User: The target is ribosomal protein bL9 from an Actinomycetes bacterium, and the binder is a nanobody.

Target: MPDAVLLQDVAGVGSKGSVVAVSKGYLRNYLVPRKLAQPATKSSLAVAEQAVASQAAAKAQIAVHSAELAELLGNTTLTISRQAGDDGRLFGSVTNADVAEAIKEARGVDLDRRKIKLDEPIKQTGTFMVELELEGGVAATVKTMVVAQ

Starting nanobody: QVQLVESGGGSVQAGGSLRLSCAASGSLSETSQLGWFRQAPGKEREGVAALVLAFGRAYYANSVKGRFTVSLDNAKNTVYLQMNSLKPEDTALYYCAAATLINYNLFGEEDFRYWGQGTQVTVSA

Backbone model:
């Protein structure tokens, strides 16, 4: 079975940039024509090695960036004003989208709301430590004060 | 509004150096990132370097890391790209850009709202 270098992720075969052993027919008739792989040569293996190193270096930069974001958010206190009753229950709620918007307004950080780990919308006034999962597996928290108007 | 004007482009032999400048006019008060992008003929524009102002931290594409350095002169409102050990594959039109938001995509050009017109860099073998 000849070795091949994957040009894209291929389900059941491997991830982009990996070296895999595949049948000659599968390589020639399916993978190569669809630009999913190329034959492993001294040249293509050298390119694949460089691509793996480049991906690792890029991932390291994202981790550094996420650590800086986590520090910034950890030093941030959000204040969200909502209408509330005398018992502190909100007229509406504070969702992960609302927290994402508050972060953007406070620090100019544009986060996908799905990064904000809020199991249920906040329905009462109080102080909440809202968790986030940043890119690169980096955890962050942001102190969020929900206050009555 | 920020207006950006690049300068410092030119022709150089492989192994040479150039320093690009990007003069910013207008207010940088809402600018969170300054970046350098490049576009080679027939290719899509790609990120080269970014400076996140809130962190004072620079990030680089792997193809230029260790060879290029981005810096900011606050007094002159000017961003620099020092390019050393230039290669023919660095030949491109280089753009300065500014973003108002910080996000995870360090070189996502859709996040950069303000762009200069570009300065040509040509590296001969």
């Amino acid at each position: 079975m000849p070795d091949a270098v994957l040009l894209q992720d291929v389900a059941g075969v491997g991830s982009k940039g990996s070296v895999v052993a595949v049948s000659k027919g599968y390589l020639r008739n399916y993978l190569v024509p669809r630009k999913l792989a190329q034959p492993a040569t001294k040249s293509s293996l050298a390119v694949a090695e460089q691509a793996v190193a480049s991906q690792a270096a890029a991932k390291a930069q994202i981790a550094v960036h996420s650590a800086e974001l986590a520090e910034l958010l950890g030093n941030t206190t959000l204040t969200i004003s909502r209408q509330a009753g005398d018992d502190g229950r909100l007229f509406g709620s504070v969702t992960n989208a609302d927290v994402a918007e508050a972060i953007k307004e406070a620090r100019g950080v544009d986060l996908d709301r799905r990064k904000i780990k809020l199991d249920e919308p906040i329905k009462q006034t109080g102080t909440f430590m809202v968790e986030l999962e940043l890119e690169g597996g980096v955890a962050a928290t942001v102190k969020t004060m929900v206050v009555a108007q | 509004q920020v207006q950006l004007v690049e300068s410092g482009g030119g022709s150089v032999q492989a192994g040479g150096s150039l320093r690009l400048s990007c003069a910013a006019s207008g207010s940088l008060s809402e600018t969170s990132q300054l970046g350098w992008f490049r576009q080679a003929p027939g290719k899509e524009r790609e990120g080269v370097a970014a400076l996140v102002l809130a962190f004072g931290r620079a990030y680089y594409a792997n193809s230029v890391k260790g060879r290029f350095t981005v810096s900011l002169d606050n007094a002159k409102n000017t961003v620099y790209l020092q390019m050393n050990s230039l290669k023919p594959e660095d030949t491109a039109l280089y753009y300065c850009a500014a973003a108002t938001l910080i996000n995870y995509n360090l070189f996502g050009e859709e996040d950069f709202r303000y762009w200069g017109q570009g300065t040509q860099v040509t590296v001969s073998a």

Where do they meet?

Reply: Mainly along the target's helix from S54 to L72, its stretch from K104 to K115, and around its E135. Numbering is sequential along each chain, with no antibody scheme. All structures and outcomes here are a prediction model's estimates, not measurements.

User: What do Y59F and F107Y do to the nanobody?

Reply: In CDR2, Y59 lies against target Q61 and H65, hydrogen-bonding to the latter; F107 in CDR3 has no lasting contact. The mutant ranks far worse, with no reliable pose. Losing Y59's hydroxyl may matter, but neither edit is tested alone.

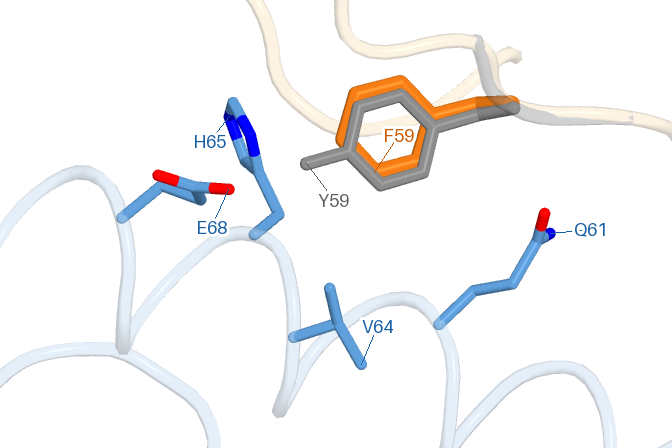
Y59F overlaid on the earlier pose near target Q61, H65 and E68, with the old side chain gray, the new orange and target residues blue. Here and below, any dashes link polar atoms that lie close in one sampled model; a bond that most other predictions lack is treated as absent in the text.

User: And L106Y?

Reply: L106 in CDR3 rests on target H65. Predicted affinity decreases sharply, and the placement becomes uncertain. Tyrosine is perhaps too bulky here.

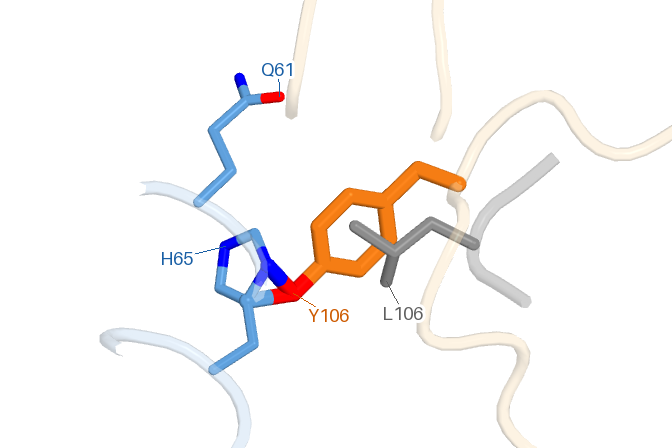
L106Y beside target Q61 and H65.

User: How about F55V with N103L?

Reply: F55 in CDR2 covers target H65, E68, L69 and L72, while the backbone of N103 in CDR3 hydrogen-bonds to H65. This pair underperforms badly in silico, leaving no dependable pose. Valine may cover too little of the helix, though either edit could be responsible.

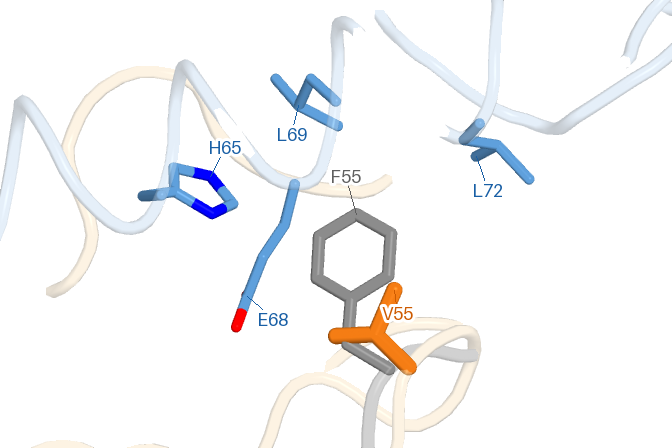
F55V with target H65, E68, L69 and L72.

User: Y59H with Y104W?

Reply: Y59 bonds to target H65, and Y104 in CDR3 touches target L111, K115 and E135. The edits are predicted to destabilize the complex greatly, and no clear pose emerges. Histidine's shorter reach or tryptophan's bulk could be the cause.

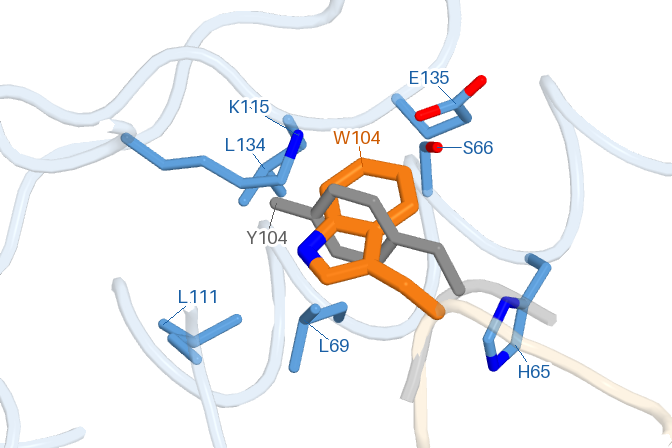
Y104W near target L111, K115 and E135.

User: What about A54R with D111K?

Reply: Neither A54 in CDR2 nor D111 in CDR3 keeps in contact with the target. The mutant ranks better and becomes the current lead. R54 hydrogen-bonds to the backbone of target R107, and K111 forms a salt bridge with target D110. Reversing the charge near that aspartate plausibly helps, but the edits share the credit.

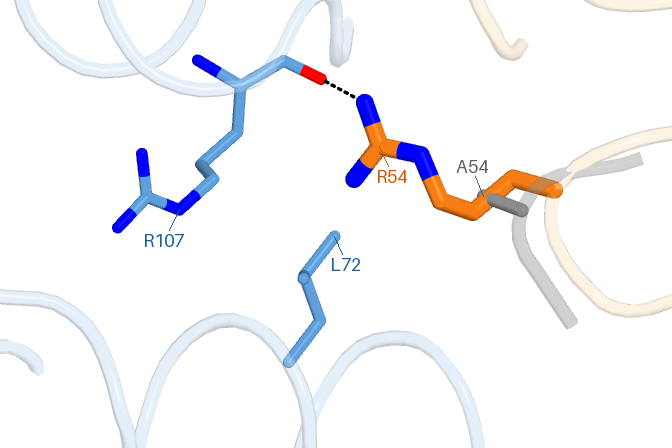
A54R beside target L72 and R107.

User: Then R54L?

Reply: R54 has that bond to target R107. Predicted affinity hardly changes, so R54 stays. Leucine meets target L72 and the binder's I102 gains target L69, while K111 loses its salt bridge. Nonpolar gains may offset polar losses.

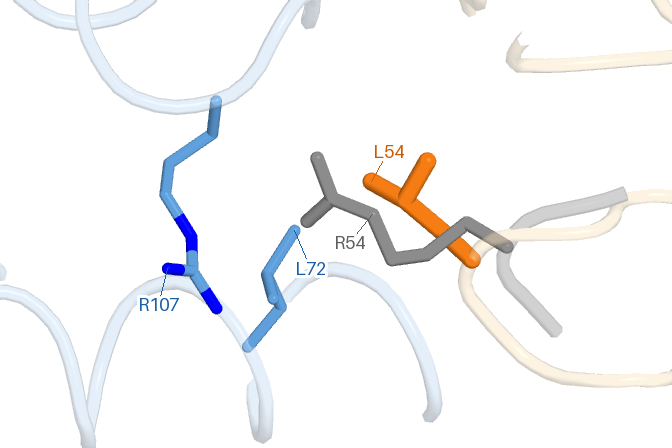
R54L with target L72 and R107.

User: N103Q with Y104G?

Reply: N103 bonds through its backbone to target H65, and Y104 now touches target L111, D112, K115 and E135. The mutant ranks far below the current lead and has no trustworthy pose. Glycine removes a side chain and may loosen CDR3, but glutamine could also contribute.

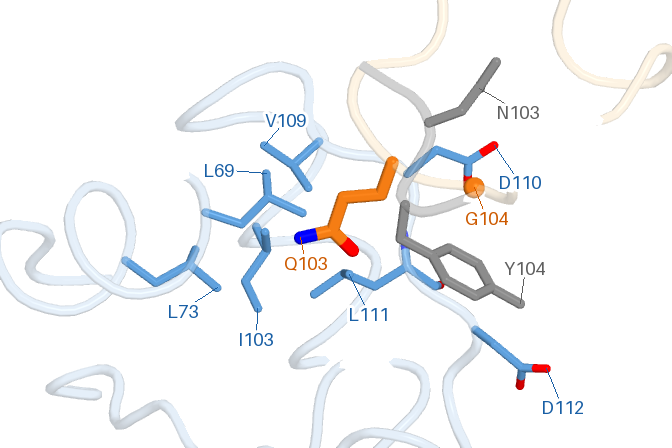
Y104G and N103Q overlaid on the earlier pose near target L69, V109, D110 and L111.

User: F55M?

Reply: F55 spans the target helix from H65 to L72. The edit is predicted to destabilize the complex severely, and the pose is unresolved. Flexible methionine may be a poor substitute for a flat ring.

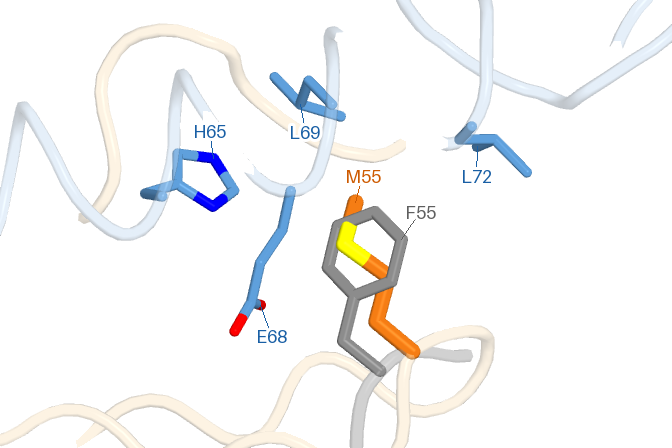
F55M with target H65, E68, L69 and L72.

User: And F55V alone?

Reply: It replaces the same ring on the target helix. This mutant underperforms heavily in silico, with no settled placement. Valine could therefore account for the earlier result with N103L; being hydrophobic is apparently not enough here.

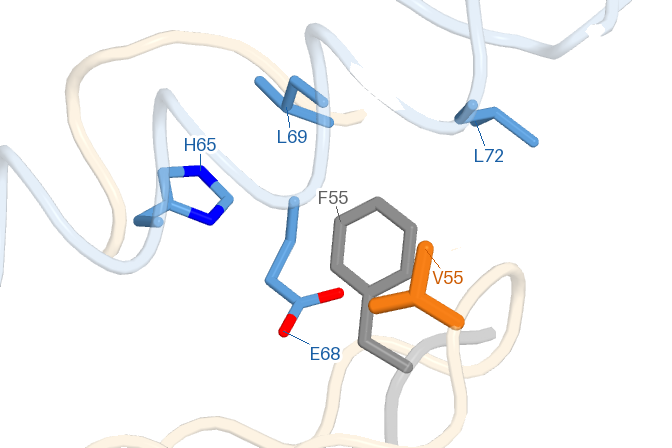
F55V among target H65, E68, L69 and L72.

User: L101I with Y104N?

Reply: L101 in CDR3 lies against target K104, G108 and D110, and Y104 against target L111, D112, K115 and E135. The mutant ranks about level, so neither edit is kept. I101 retains only D110, while N104 touches E135 and hydrogen-bonds to target S66. The binder also loses I102's contact with target V109 and K111's salt bridge. The new bond may compensate.

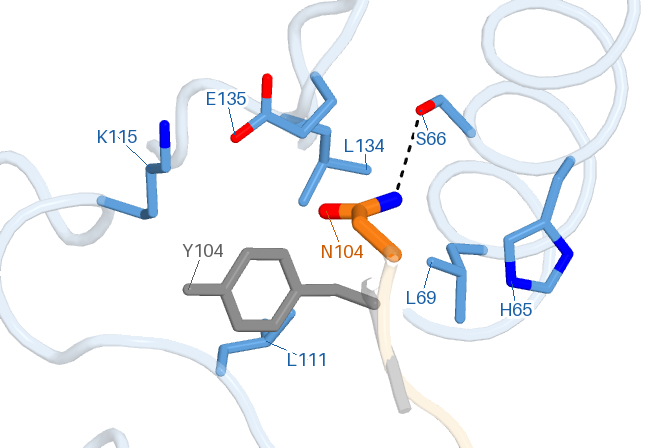
Y104N near target S66, K115 and E135.

User: F55D with Y104E?

Reply: These replace the ring over target H65 to L72 and the ring beside target K115. Predicted affinity is essentially unchanged, and the current lead stands. E104 forms a salt bridge with K115, touches target L111, L134 and E135, and hydrogen-bonds to E135's backbone despite their like charges. D55 sits near the negative target E68, and R54 loses its hydrogen bond. Gains at 104 may balance losses at 55, though the contacts don't explain why aspartate is tolerated where valine and methionine are not.

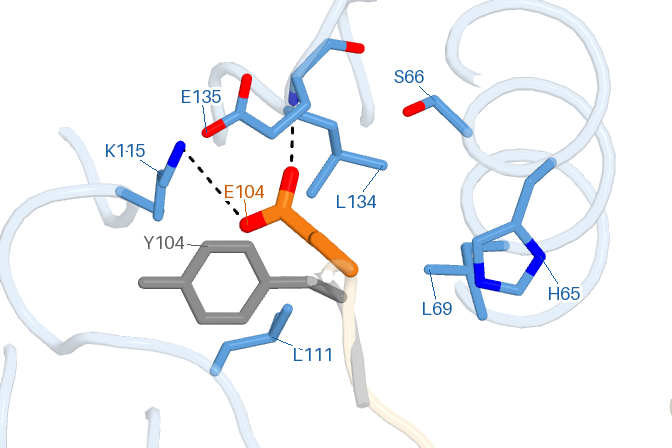
Y104E near target L111, K115, L134 and E135.

User: R57A with L101F?

Reply: R57 in CDR2 leans on target V64 and forms a salt bridge with target E68; L101 touches target K104, G108 and D110. Predicted affinity decreases steeply, with no credible pose. The missing salt bridge is a likely cause, though the edits come together.

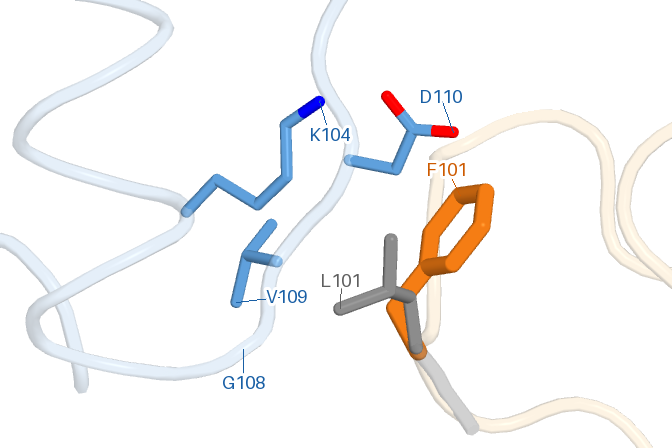
L101F overlaid on the earlier pose near target K104, G108 and D110.

User: I102T?

Reply: I102 in CDR3 makes backbone-to-backbone hydrogen bonds with target G108 and D110 and nestles against target V109. The mutant ranks much worse and lacks a well-defined pose. Threonine could make the same backbone bonds, so isoleucine's larger, nonpolar side chain probably helps seat the loop.

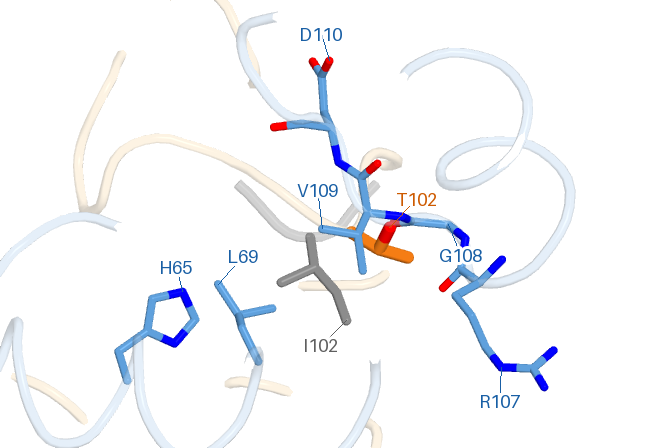
I102T overlaid on the earlier pose near target G108, V109 and D110.

User: L101Y with N103L?

Reply: L101 meets target K104, G108 and D110, and N103's backbone bonds to target H65. The mutant outperforms the current lead in silico and replaces it. Both new residues keep those contacts, and the binder's L106 gains target I62. A broader ring at 101 or a better-shaped loop might explain it; neither edit can claim the gain alone.

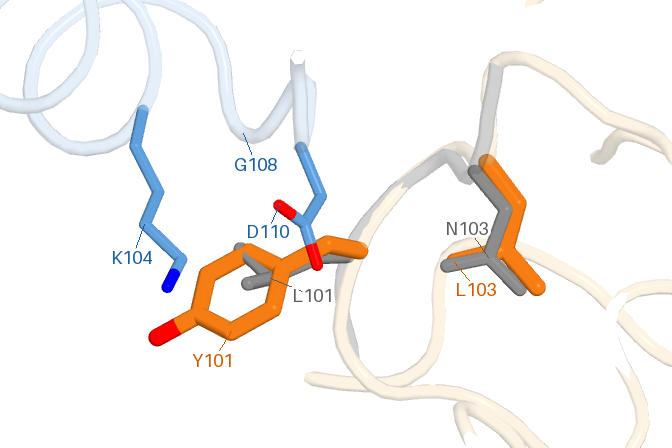
L101Y and N103L, with target K104, G108 and D110.

User: Y104E by itself?

Reply: Y104 touches target L111, D112, K115 and E135. Predicted affinity increases, making this the current lead. E104 again pairs with K115, hydrogen-bonds to E135's backbone and reaches target L134, while L106 loses target I62. The salt bridge and hydrogen bond seem to outweigh repulsion from E135.

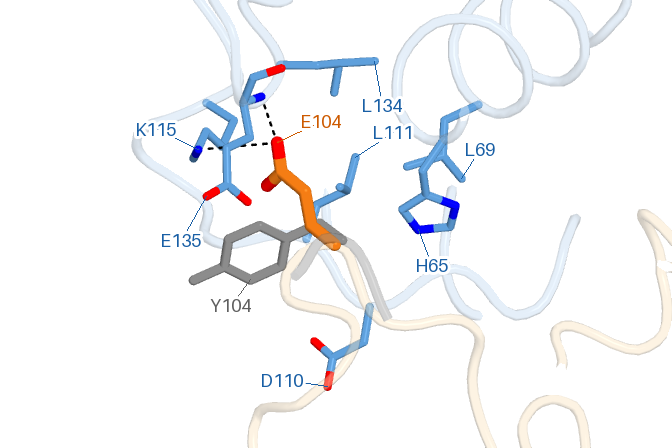
Y104E among target L111, K115, L134 and E135.

User: L106P?

Reply: L106 still rests on target H65. The ranking barely moves, so leucine stays. Proline keeps that contact, and the binder's V52 and N62 gain target H65 and A57, respectively. E104 trades target L134 and E135 for a bond to target D112's backbone. Compact proline may fit where tyrosine does not.

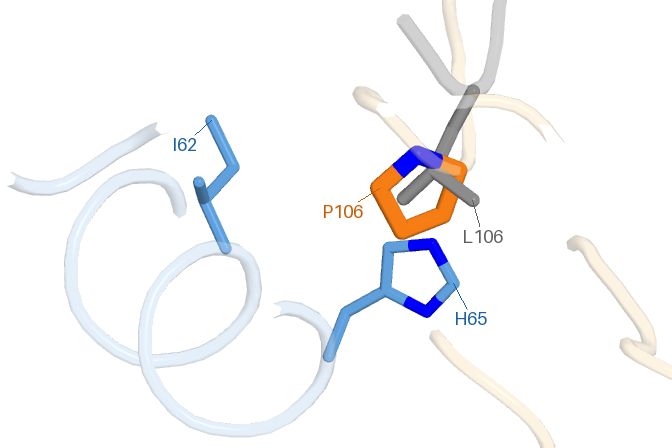
L106P beside target I62 and H65.

User: Y101F?

Reply: Y101 lies against target K104, G108 and D110. The two perform alike in silico, and tyrosine is retained. Phenylalanine makes the same contacts, suggesting that the hydroxyl is dispensable and that R57A drove the earlier loss with L101F.

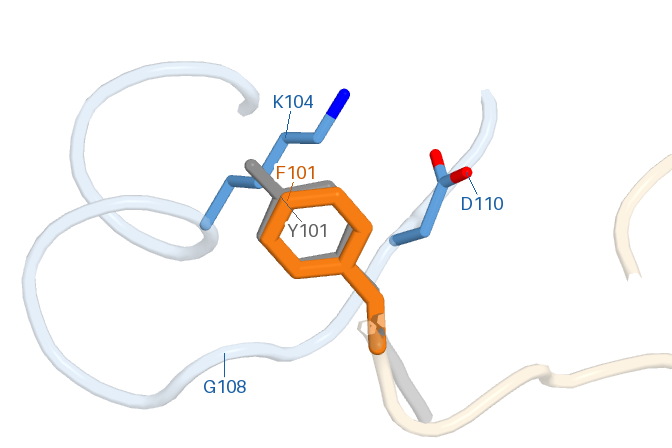
Y101F with target K104, G108 and D110.

User: Which design is best overall?

Reply: The one carrying A54R, L101Y, N103L, Y104E and D111K. It ranks far better than the start, with a confidently predicted interface in which R54 now leans on target L72.

Final nanobody: QVQLVESGGGSVQAGGSLRLSCAASGSLSETSQLGWFRQAPGKEREGVAALVLRFGRAYYANSVKGRFTVSLDNAKNTVYLQMNSLKPEDTALYYCAAATYILENLFGEEKFRYWGQGTQVTVSA

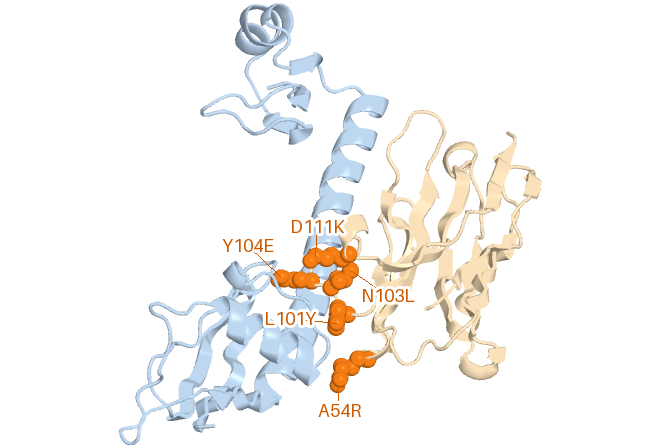
The final complex, target pale blue and binder pale orange, with changed side chains as orange spheres.

User: What does this target want from a binder?

Reply: Along the target helix, the predictions favor phenylalanine at binder position 55, arginine at 57 facing target E68, and leucine or proline at 106 against target H65. Tyrosine at 59 seems worth keeping, though it is only changed in pairs.

Along the target loop, they favor isoleucine at 102, with its backbone bonded to target G108 and D110, and an aromatic ring at 101 together with leucine at 103. Complementary charges complete the interface: glutamate at 104 for target K115 and, less certainly, lysine at 111 for target D110. Position 54 accepts arginine or leucine.

The predictions disfavor valine or methionine at 55, threonine at 102, tyrosine at 106 and probably alanine at 57. Glycine and tryptophan at 104 are suspect, but appear only alongside other edits.